# Mutating a minibinder against a Burkholderia protein

The target was a succinylglutamate desuccinylase/aspartoacylase domain-containing protein from Burkholderia.

Target sequence: MISSADSGRDAAWLDDFLALTLAGGTPPAHAGECAAHAVRWRWLGDGLLQFEPVDATRRMQSVLVSAGVHGDESAPIELLSMLVRDIAHGALPLRCRLLVALGNPGAMRAGERYLDDDLNRLFGGRHAPLATSREAPRAAQLEAAASAFFATAGRARG

Starting binder sequence: SNAMIILIKQRRLKKPPSPEELEKAKLKVFELLKKLLELISDDATEEDEKLIEKYIEELLKMKEISEVQINPDADKNINLEEKDDDQ

Predicted complex (target, then binder):
């Protein structure tokens, strides 16, 4: 098990989630605890990070927060990275299940609004006809991650 | 329901903001962040407000302060959609 105090190297990337994402990095562990063991985290893939209080109740809200569907919108992207850091440090106590999504990391790394197609137009299954678009697999990934995240909220009944 | 999707967006400025426009943007960002933190954390405490001020200060250092929009959509489907008011 990774503790935030004893496993800082394995979870140090939580201090700058944006830097990890811009580098295209895979963290050394994909799940752990942070905020003095008050919060569980799970890295779900490029730009996808889930938090949940260790003592979560079945009534707890599930909140998805996203930025960077357009990769050149720097302020919202930086803001999400600062929120991740402060949740991980315990400076911002978490009282919901939280999925943080940096929408289009490929476009973010390029400094562009989008790579091949505007990701926003590909949700709702619209990515299937655009098999050559780099945004198509991302849209599918985001839909699957969001669907799975909210499905577990429905299973936590109080 | 217990589900909520929040999209944080940035409005592009065509020119550098005046001091008055910048102050208005800071106040708007402060209020939006206060609502966000009340949602995911505790009610607006003095610690939350200090944290928000720190976020705004960091964004100003990067000269990236702009209008942040928070669009809660608890009743929408699970798709990540952007509103048409992108500037």
């Amino acid at each position: 098990m990774i503790s935030s105090a004893d496993s800082g190297r394995d979870a140090a990337w939580l201090d700058d989630f944006l830097a990890l994402t811009l580098a295209g990095g895979t963290p050394p562990a994909h799940a752990g605890e942070c905020a003095a063991h008050a919060v569980r985290w799970r890295w779900l893939g490029d730009g996808l990070l889930q938090f949940e209080p260790v003592d979560a109740t079945r009534r707890m809200q599930s909140v998805l927060v996203s930025a960077g569907v357009h990769g050149d919108e720097s302020a919202p992207i930086e803001l999400l990275s600062m929120l991740v850091r402060d949740i991980a440090h315990g400076a911002l106590p978490l009282r919901c299940r939280l999925l943080v999504a940096l929408g289009n990391p490929g476009a973010m790394r390029a400094g562009e609004r989008y790579l091949d197609d505007d990701l926003n137009r590909l949700f709702g299954g619209r990515h299937a006809p655009l098999a050559t678009s780099r945004e198509a697999p991302r849209a599918a990934q985001l839909e699957a991650a969001a669907s799975a995240f909210f499905a577990t909220a429905g299973r936590a009944r109080g | 329901s217990n589900a909520m999707i929040i999209l944080i967006k940035q409005r592009r400025l065509k020119k550098p903001p005046s001091p008055e426009e910048l102050e208005k943007a800071k106040l708007k960002v402060f209020e939006l962040l206060k609502k966000l933190l009340e949602l995911i954390s505790d009610d607006a405490t003095e610690e939350d407000e200090k944290l928000i001020e720190k976020y705004i200060e960091e964004l100003l250092k990067m000269k990236e302060i702009s209008e942040v929009q928070i669009n809660p959509d608890a009743d929408k489907n699970i798709n990540l959609e952007e509103k048409d008011d992108d500037q």

All structures and outcomes described here were predicted by computer, and none was measured in an experiment.

## 1. E81K

The E81K mutant was predicted to perform like its parent, the starting design. In a binder loop, Glu81 only grazed the target's Asn120 and Phe123, and Lys81 made no lasting contact. The charge reversal probably had little to disturb, and it was not kept.

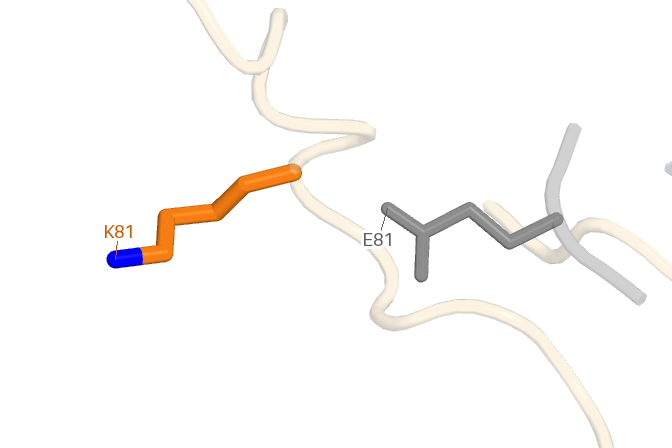
E81K with the old binder laid onto the new pose, the old side chain gray and the new one orange; target residues, blue in close-ups, are too distant to appear here. The close-ups each come from a single predicted structure, whose polar contacts are dashed; only those that persist from model to model count as bonds in the text.

## 2. E64D/I78E

The computed effect of E64D/I78E on binding was neutral. The binder's Glu64 skimmed target Ser74 and Ala75, while the shorter Asp64 skimmed Asp72 and Ser74. Binder position 78, also in a loop, had no stable partner before or after. Neither mutation was kept.

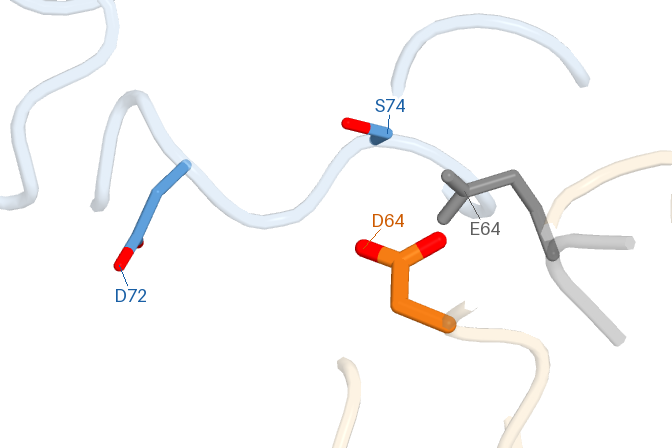
E64D beside target Asp72 and Ser74.

## 3. L39K/E81K

With L39K/E81K, predicted binding got far better. Leu39, in the binder's first helix, had rested against target Val63, whereas Lys39 had no steady partner. Binder position 81 exchanged its faint contacts with target Asn120 and Phe123 for a place near the like-charged Arg126.

Neither local change explained the gain, but the pose also shifted. Binder Met4, Arg12 and Leu22 now met target Val63, Arg113 and Ala75, respectively. Binder Gln10 lost its hydrogen bonds to the backbone of target Ser74 and Ala75, and binder Leu33 left target Leu79.

Since E81K alone had been neutral, the gain appeared to need L39K, by itself or as part of the pair. Lysine is costly to bury and may have favored a different seating of the helix. This mutant became the parent.

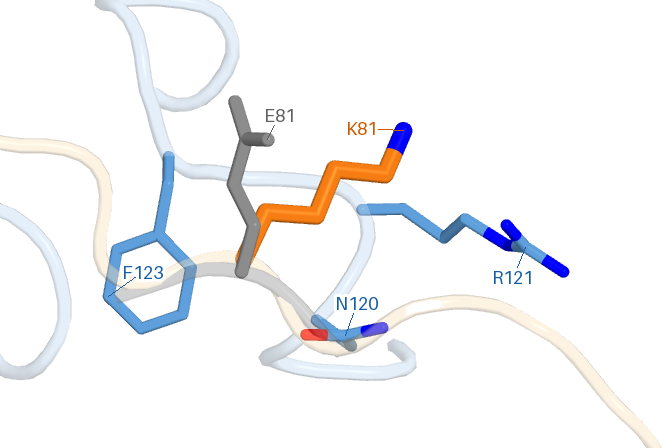
E81K with target Asn120, Arg121 and Phe123.

## 4. K81N

The K81N mutant was modelled to bind about as strongly as the parent. Binder Lys81 had sat near target Arg126, while Asn81 hydrogen-bonded to the backbone of target Asn120 and leaned on Phe123. These more attractive contacts brought no clear benefit, so Lys81 stayed.

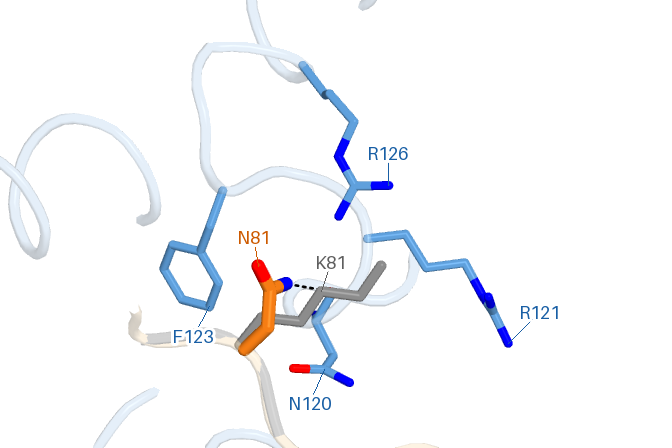
K81N among target Asn120, Arg121, Phe123 and Arg126.

## 5. I5V

The predicted affinity of the I5V mutant was maintained. In the binder's first strand, valine touched target Leu64 and Phe150 just as isoleucine had. Both are branched, nonpolar residues suited to strands, which probably made them interchangeable. The parent kept Ile5.

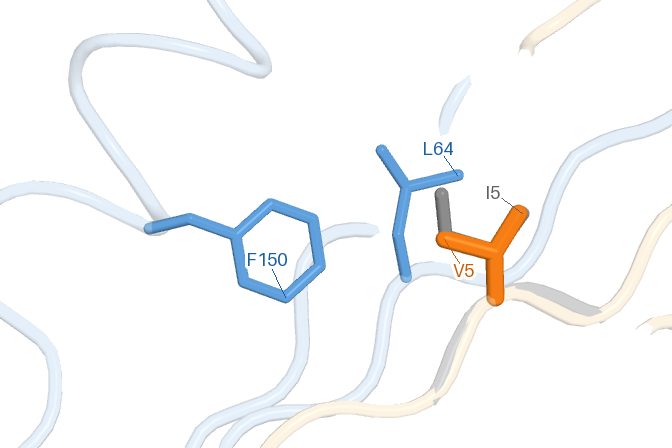
I5V against target Leu64 and Phe150.

## 6. Y55W/A74G

Between the parent and Y55W/A74G, neither was the better predicted binder. Position 55, in the binder's second helix, had no stable target contact in this pose with either ring. Binder Gly74 lost alanine's contact with target Phe150, and binder Leu80 left target Leu64. Those loop contacts seemed dispensable, and the parent was unchanged.

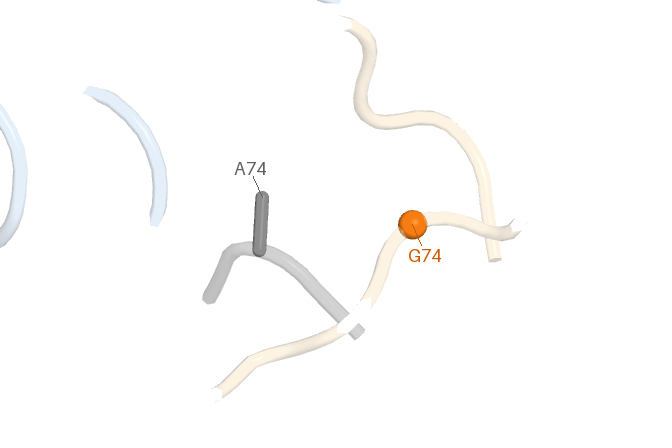
A74G with the old binder laid onto the new pose and no target residue near enough to draw.

## 7. N2H

N2H gave a binder expected to match the parent. Near the binder's amino terminus, Asn2 had shared a backbone hydrogen bond with target Ser62, whereas His2 lay against target Gln61. One contact may have offset the other. Asn2 was retained.

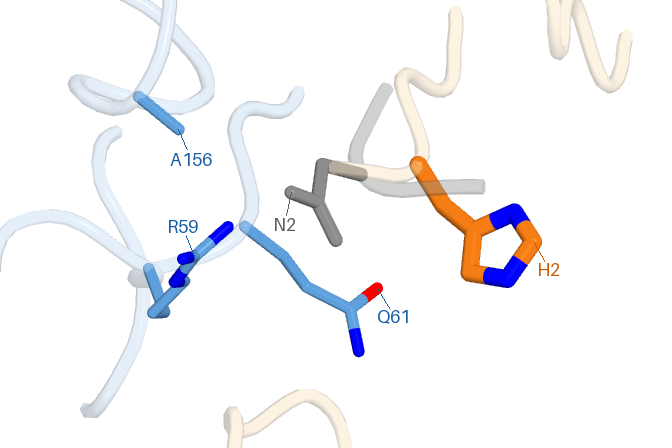
N2H near target Arg59, Gln61 and Ala156.

## 8. I8M/I40A

I8M/I40A had no clear effect on computed binding. In the binder's first strand, Met8 preserved the backbone hydrogen bond to target Ser66 and the contact with Leu79, but traded Val65 and Pro76 for Ala67 and Leu80. Shortening binder Ile40 to alanine lost target Val63 while keeping Gln61 and Cys96.

Elsewhere, binder Gln10, Leu33 and Ile65 gained contacts with target Ala75, Val65 and Pro76, respectively. This largely nonpolar surface apparently accepted more than one arrangement. Neither mutation was carried forward.

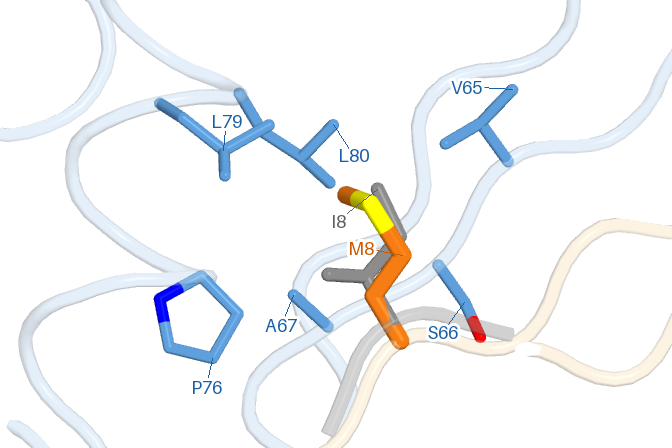
I8M with target Val65, Ser66, Ala67, Pro76, Leu79 and Leu80.

## 9. Q10Y/S41Q

For Q10Y/S41Q, predicted binding stayed where it was. In the binder's first strand, Tyr10 kept glutamine's contacts with target Glu73 and Pro76 and added hydrogen bonds to Ser74 and the Ala75 backbone. Binder Gln41, like serine, bonded through its backbone to target Gln61 and touched Arg95.

Binder Lys26 also reached target Met82, but some nonpolar contacts with target Val65 and Ala75 disappeared, perhaps cancelling the gains. The parent stood.

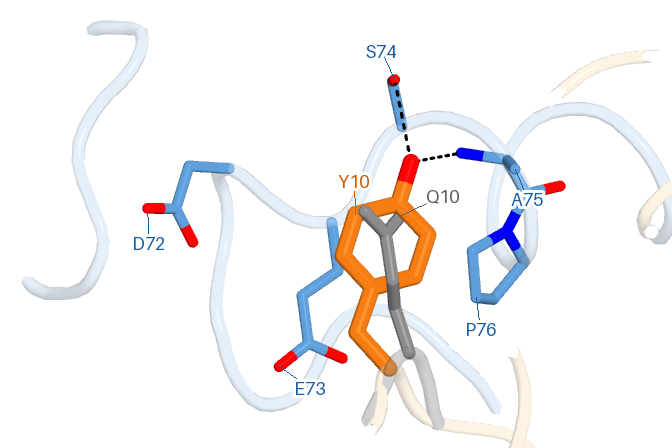
Q10Y alongside target Asp72, Glu73, Ser74, Ala75 and Pro76.

## 10. E82V

The E82V mutant was predicted to bind as tightly as the parent. In a binder loop, valine removed a negative charge near target Glu73 but gave up packing against Val69 and Asn120. Its backbone still hydrogen-bonded to Asn120. Relief of repulsion may have balanced the lost packing, and Glu82 stayed.

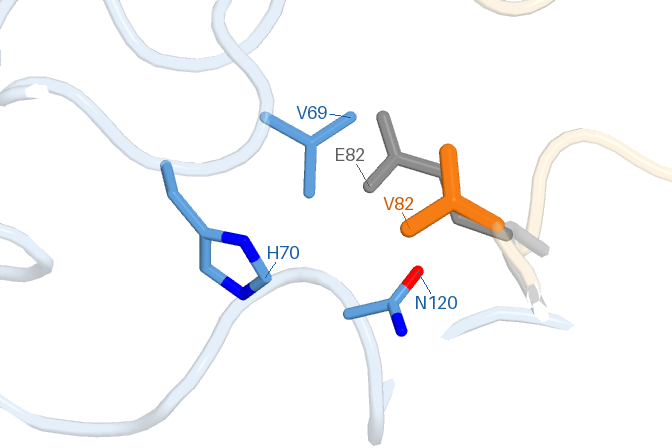
E82V with target Val69, His70 and Asn120.

## 11. A74G

Modelled affinity held steady with A74G alone. Removing the methyl group again cost this binder loop residue its contact with target Phe150, supporting the idea that it mattered little. Binder Leu33 gained target Leu83, while some contacts with target Val63, Val65 and Ala75 lapsed. The mutation was dropped.

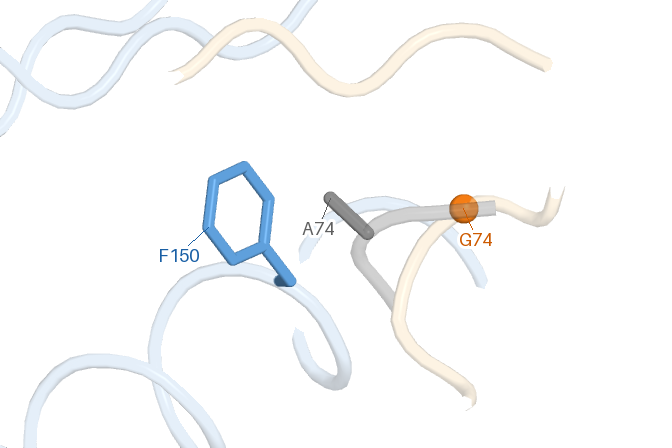
A74G next to target Phe150.

## 12. S66I

Of the parent and the S66I mutant, the better predicted binder was the mutant. Ser66, in the binder's second strand, had no lasting target contact, and Ile66 only brushed target Ala75 and Pro76.

More changed elsewhere. Binder Gln10 hydrogen-bonded to the backbone of target Ala75, and binder Lys26 and Phe30 settled against target Met82 and Leu79, respectively. Binder Ile65, Ala74 and Ile78 lost their respective packing with target Ala75, Phe150 and Ser147.

Isoleucine favors strands and nonpolar surroundings, so it may have helped indirectly, by positioning the binder against the target helix. This mutant became the parent.

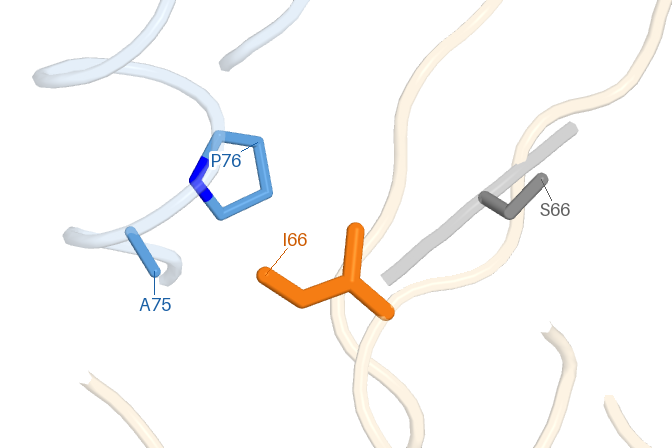
S66I near target Ala75 and Pro76, with the old binder laid onto the new pose.

## 13. R12N

R12N performed like the new parent in the predictions. Binder loop residue Arg12 had been close to target Arg113, whereas Asn12 had no steady partner. The like charges probably cost little, perhaps because water could screen them. Arg12 remained.

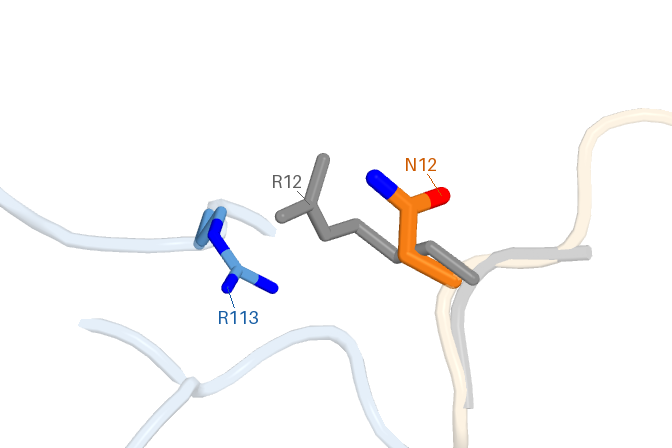
R12N with target Arg113.

## 14. K26I

The predicted effect of K26I was negligible. In the binder's first helix, Lys26 had lain along target Ala75, Leu79 and Met82 and formed a salt bridge with Glu78. Isoleucine kept only Ala75. Binder Ile66 settled onto target Pro76, while binder Ile78 left target Ala146. The salt bridge seemed inessential, though the parent kept Lys26.

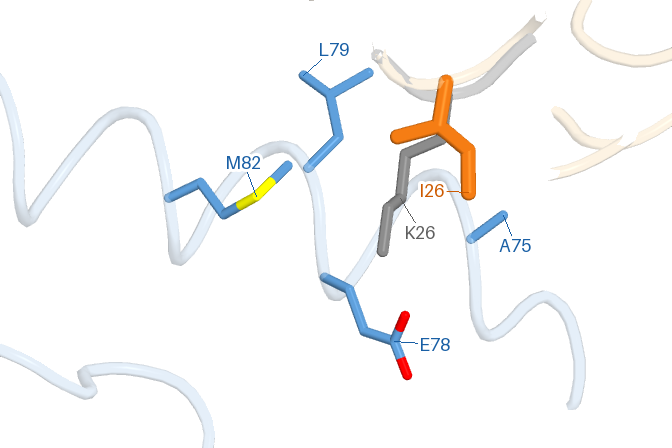
K26I facing target Ala75, Glu78, Leu79 and Met82.

## 15. S41T

With S41T, computed binding was essentially unchanged. Threonine preserved the binder loop's hydrogen bond to target Gln61 and its contact with Arg95, while binder Lys81 came near target Arg126. The bond used the binder's backbone, which probably explained why serine, glutamine and threonine all served. Ser41 was retained.

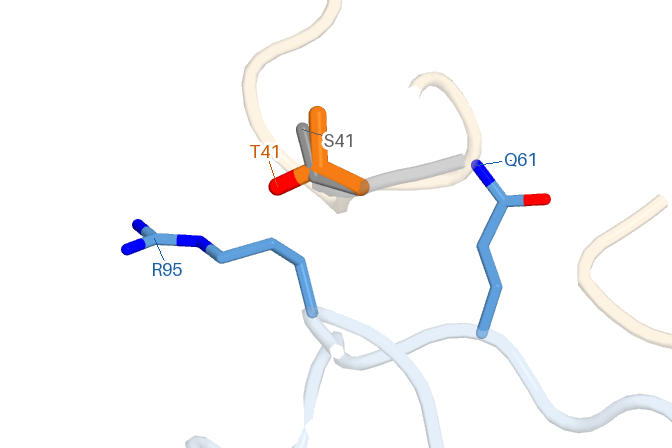
S41T with target Gln61 and Arg95.

## 16. F30L

The F30L mutant was expected to bind about as well as the parent. In the binder's first helix, leucine kept phenylalanine's contacts with target Met82 and Leu83 but no longer reached Leu79. A smaller nonpolar side chain apparently sufficed. Phe30 stayed.

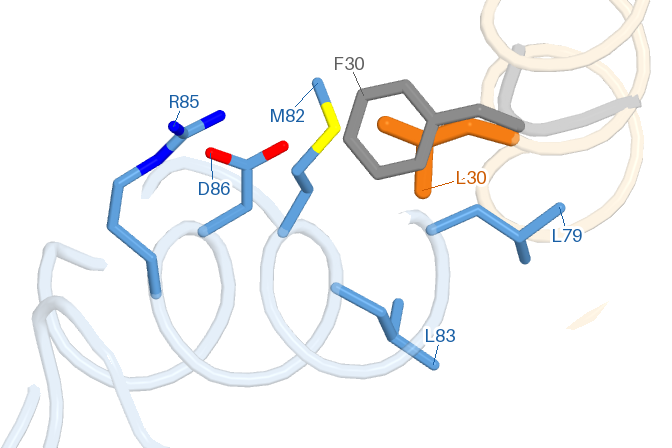
F30L opposite target Leu79, Met82, Leu83, Arg85 and Asp86.

## 17. I78E

Predicted affinity was preserved in the I78E mutant. Binder loop residue Ile78 had touched target Ala146 and Phe150, and glutamate kept only Phe150. The site may have been exposed enough to leave the charge in water, consistent with the earlier neutral E64D/I78E pair. The mutation was not adopted.

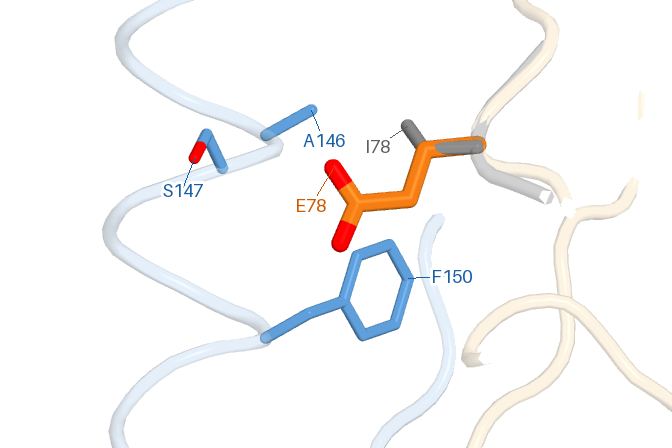
I78E beside target Ala146, Ser147 and Phe150.

## 18. R12Y/A74K

Between the parent and R12Y/A74K, the better predicted binder was the parent. Neither new loop residue held a target contact: binder Tyr12 removed the like charge near target Arg113, and binder Lys74 lost alanine's faint touch on target Phe150.

Binder Ile78 gained target Phe123, Leu142 and Glu143, but binder Ile8, Lys26 and Phe30 lost target Val65, Met82 and Leu79, respectively. Each of these losses had been tolerated in other mutants, so their combination may have mattered. R12N and A74G had been neutral, but tyrosine and lysine were not tried separately, so neither could take the blame. The pair was rejected.

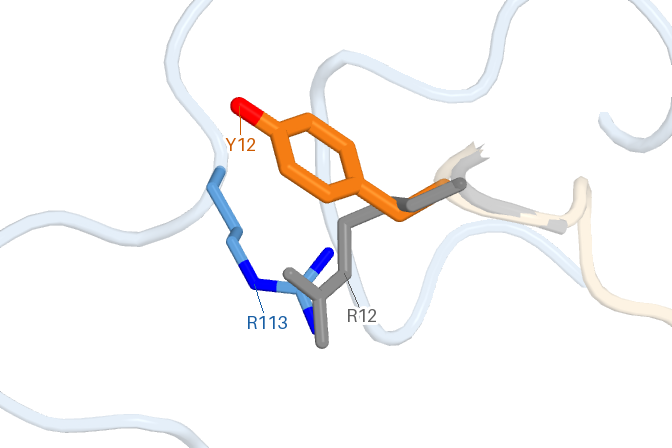
R12Y with target Arg113.

## What the predictions favored

The best design was L39K/E81K/S66I. It was predicted to bind far better than the starting design, and its interface was modelled with confidence.

Final binder sequence: SNAMIILIKQRRLKKPPSPEELEKAKLKVFELLKKLLEKISDDATEEDEKLIEKYIEELLKMKEIIEVQINPDADKNINLKEKDDDQ

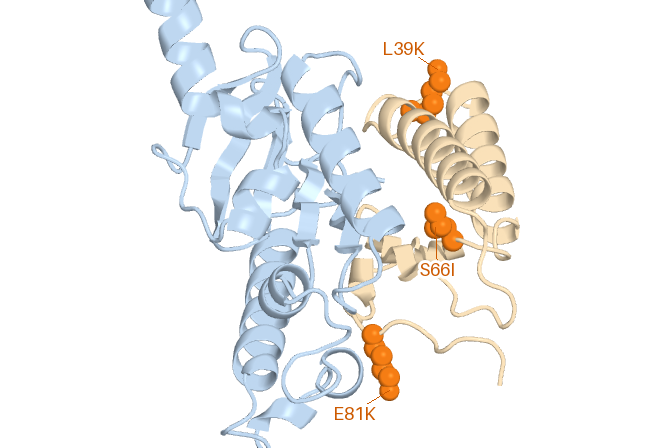
The final complex, with the target pale blue, the binder pale orange and the side chains that differ from the start as orange spheres.

The predictions favored a binder strand paired through its backbone with target Ser62, Leu64 and Ser66. Nonpolar side chains at binder positions 3 to 6 and 8 covered target Val63, Leu64, Val65, Pro76 and Phe150, while glutamine or tyrosine at binder position 10 supplied hydrogen bonds.

Alongside the strand, the binder's first helix laid Val29, Phe30 and Leu37 over target Leu79, Met82, Leu83 and Leu92, with leucine also sufficient at position 30. Binder Leu80 occupied a nonpolar patch around target Phe123 and Leu142. Binder Lys26, Lys34 and Asp43 formed salt bridges with target Glu78, Asp86 and Arg95, respectively, although the only one tested, at Lys26, was dispensable.

The predicted gains came with lysine in place of leucine at binder position 39, introduced with E81K, and with isoleucine at position 66. Both seemed to act through the seating of the binder more than through direct contact. Adding a hydrogen bond or removing a like charge did not suffice. The combination to avoid was R12Y/A74K, along with, by inference, other changes that loosen the strand and helix contacts together.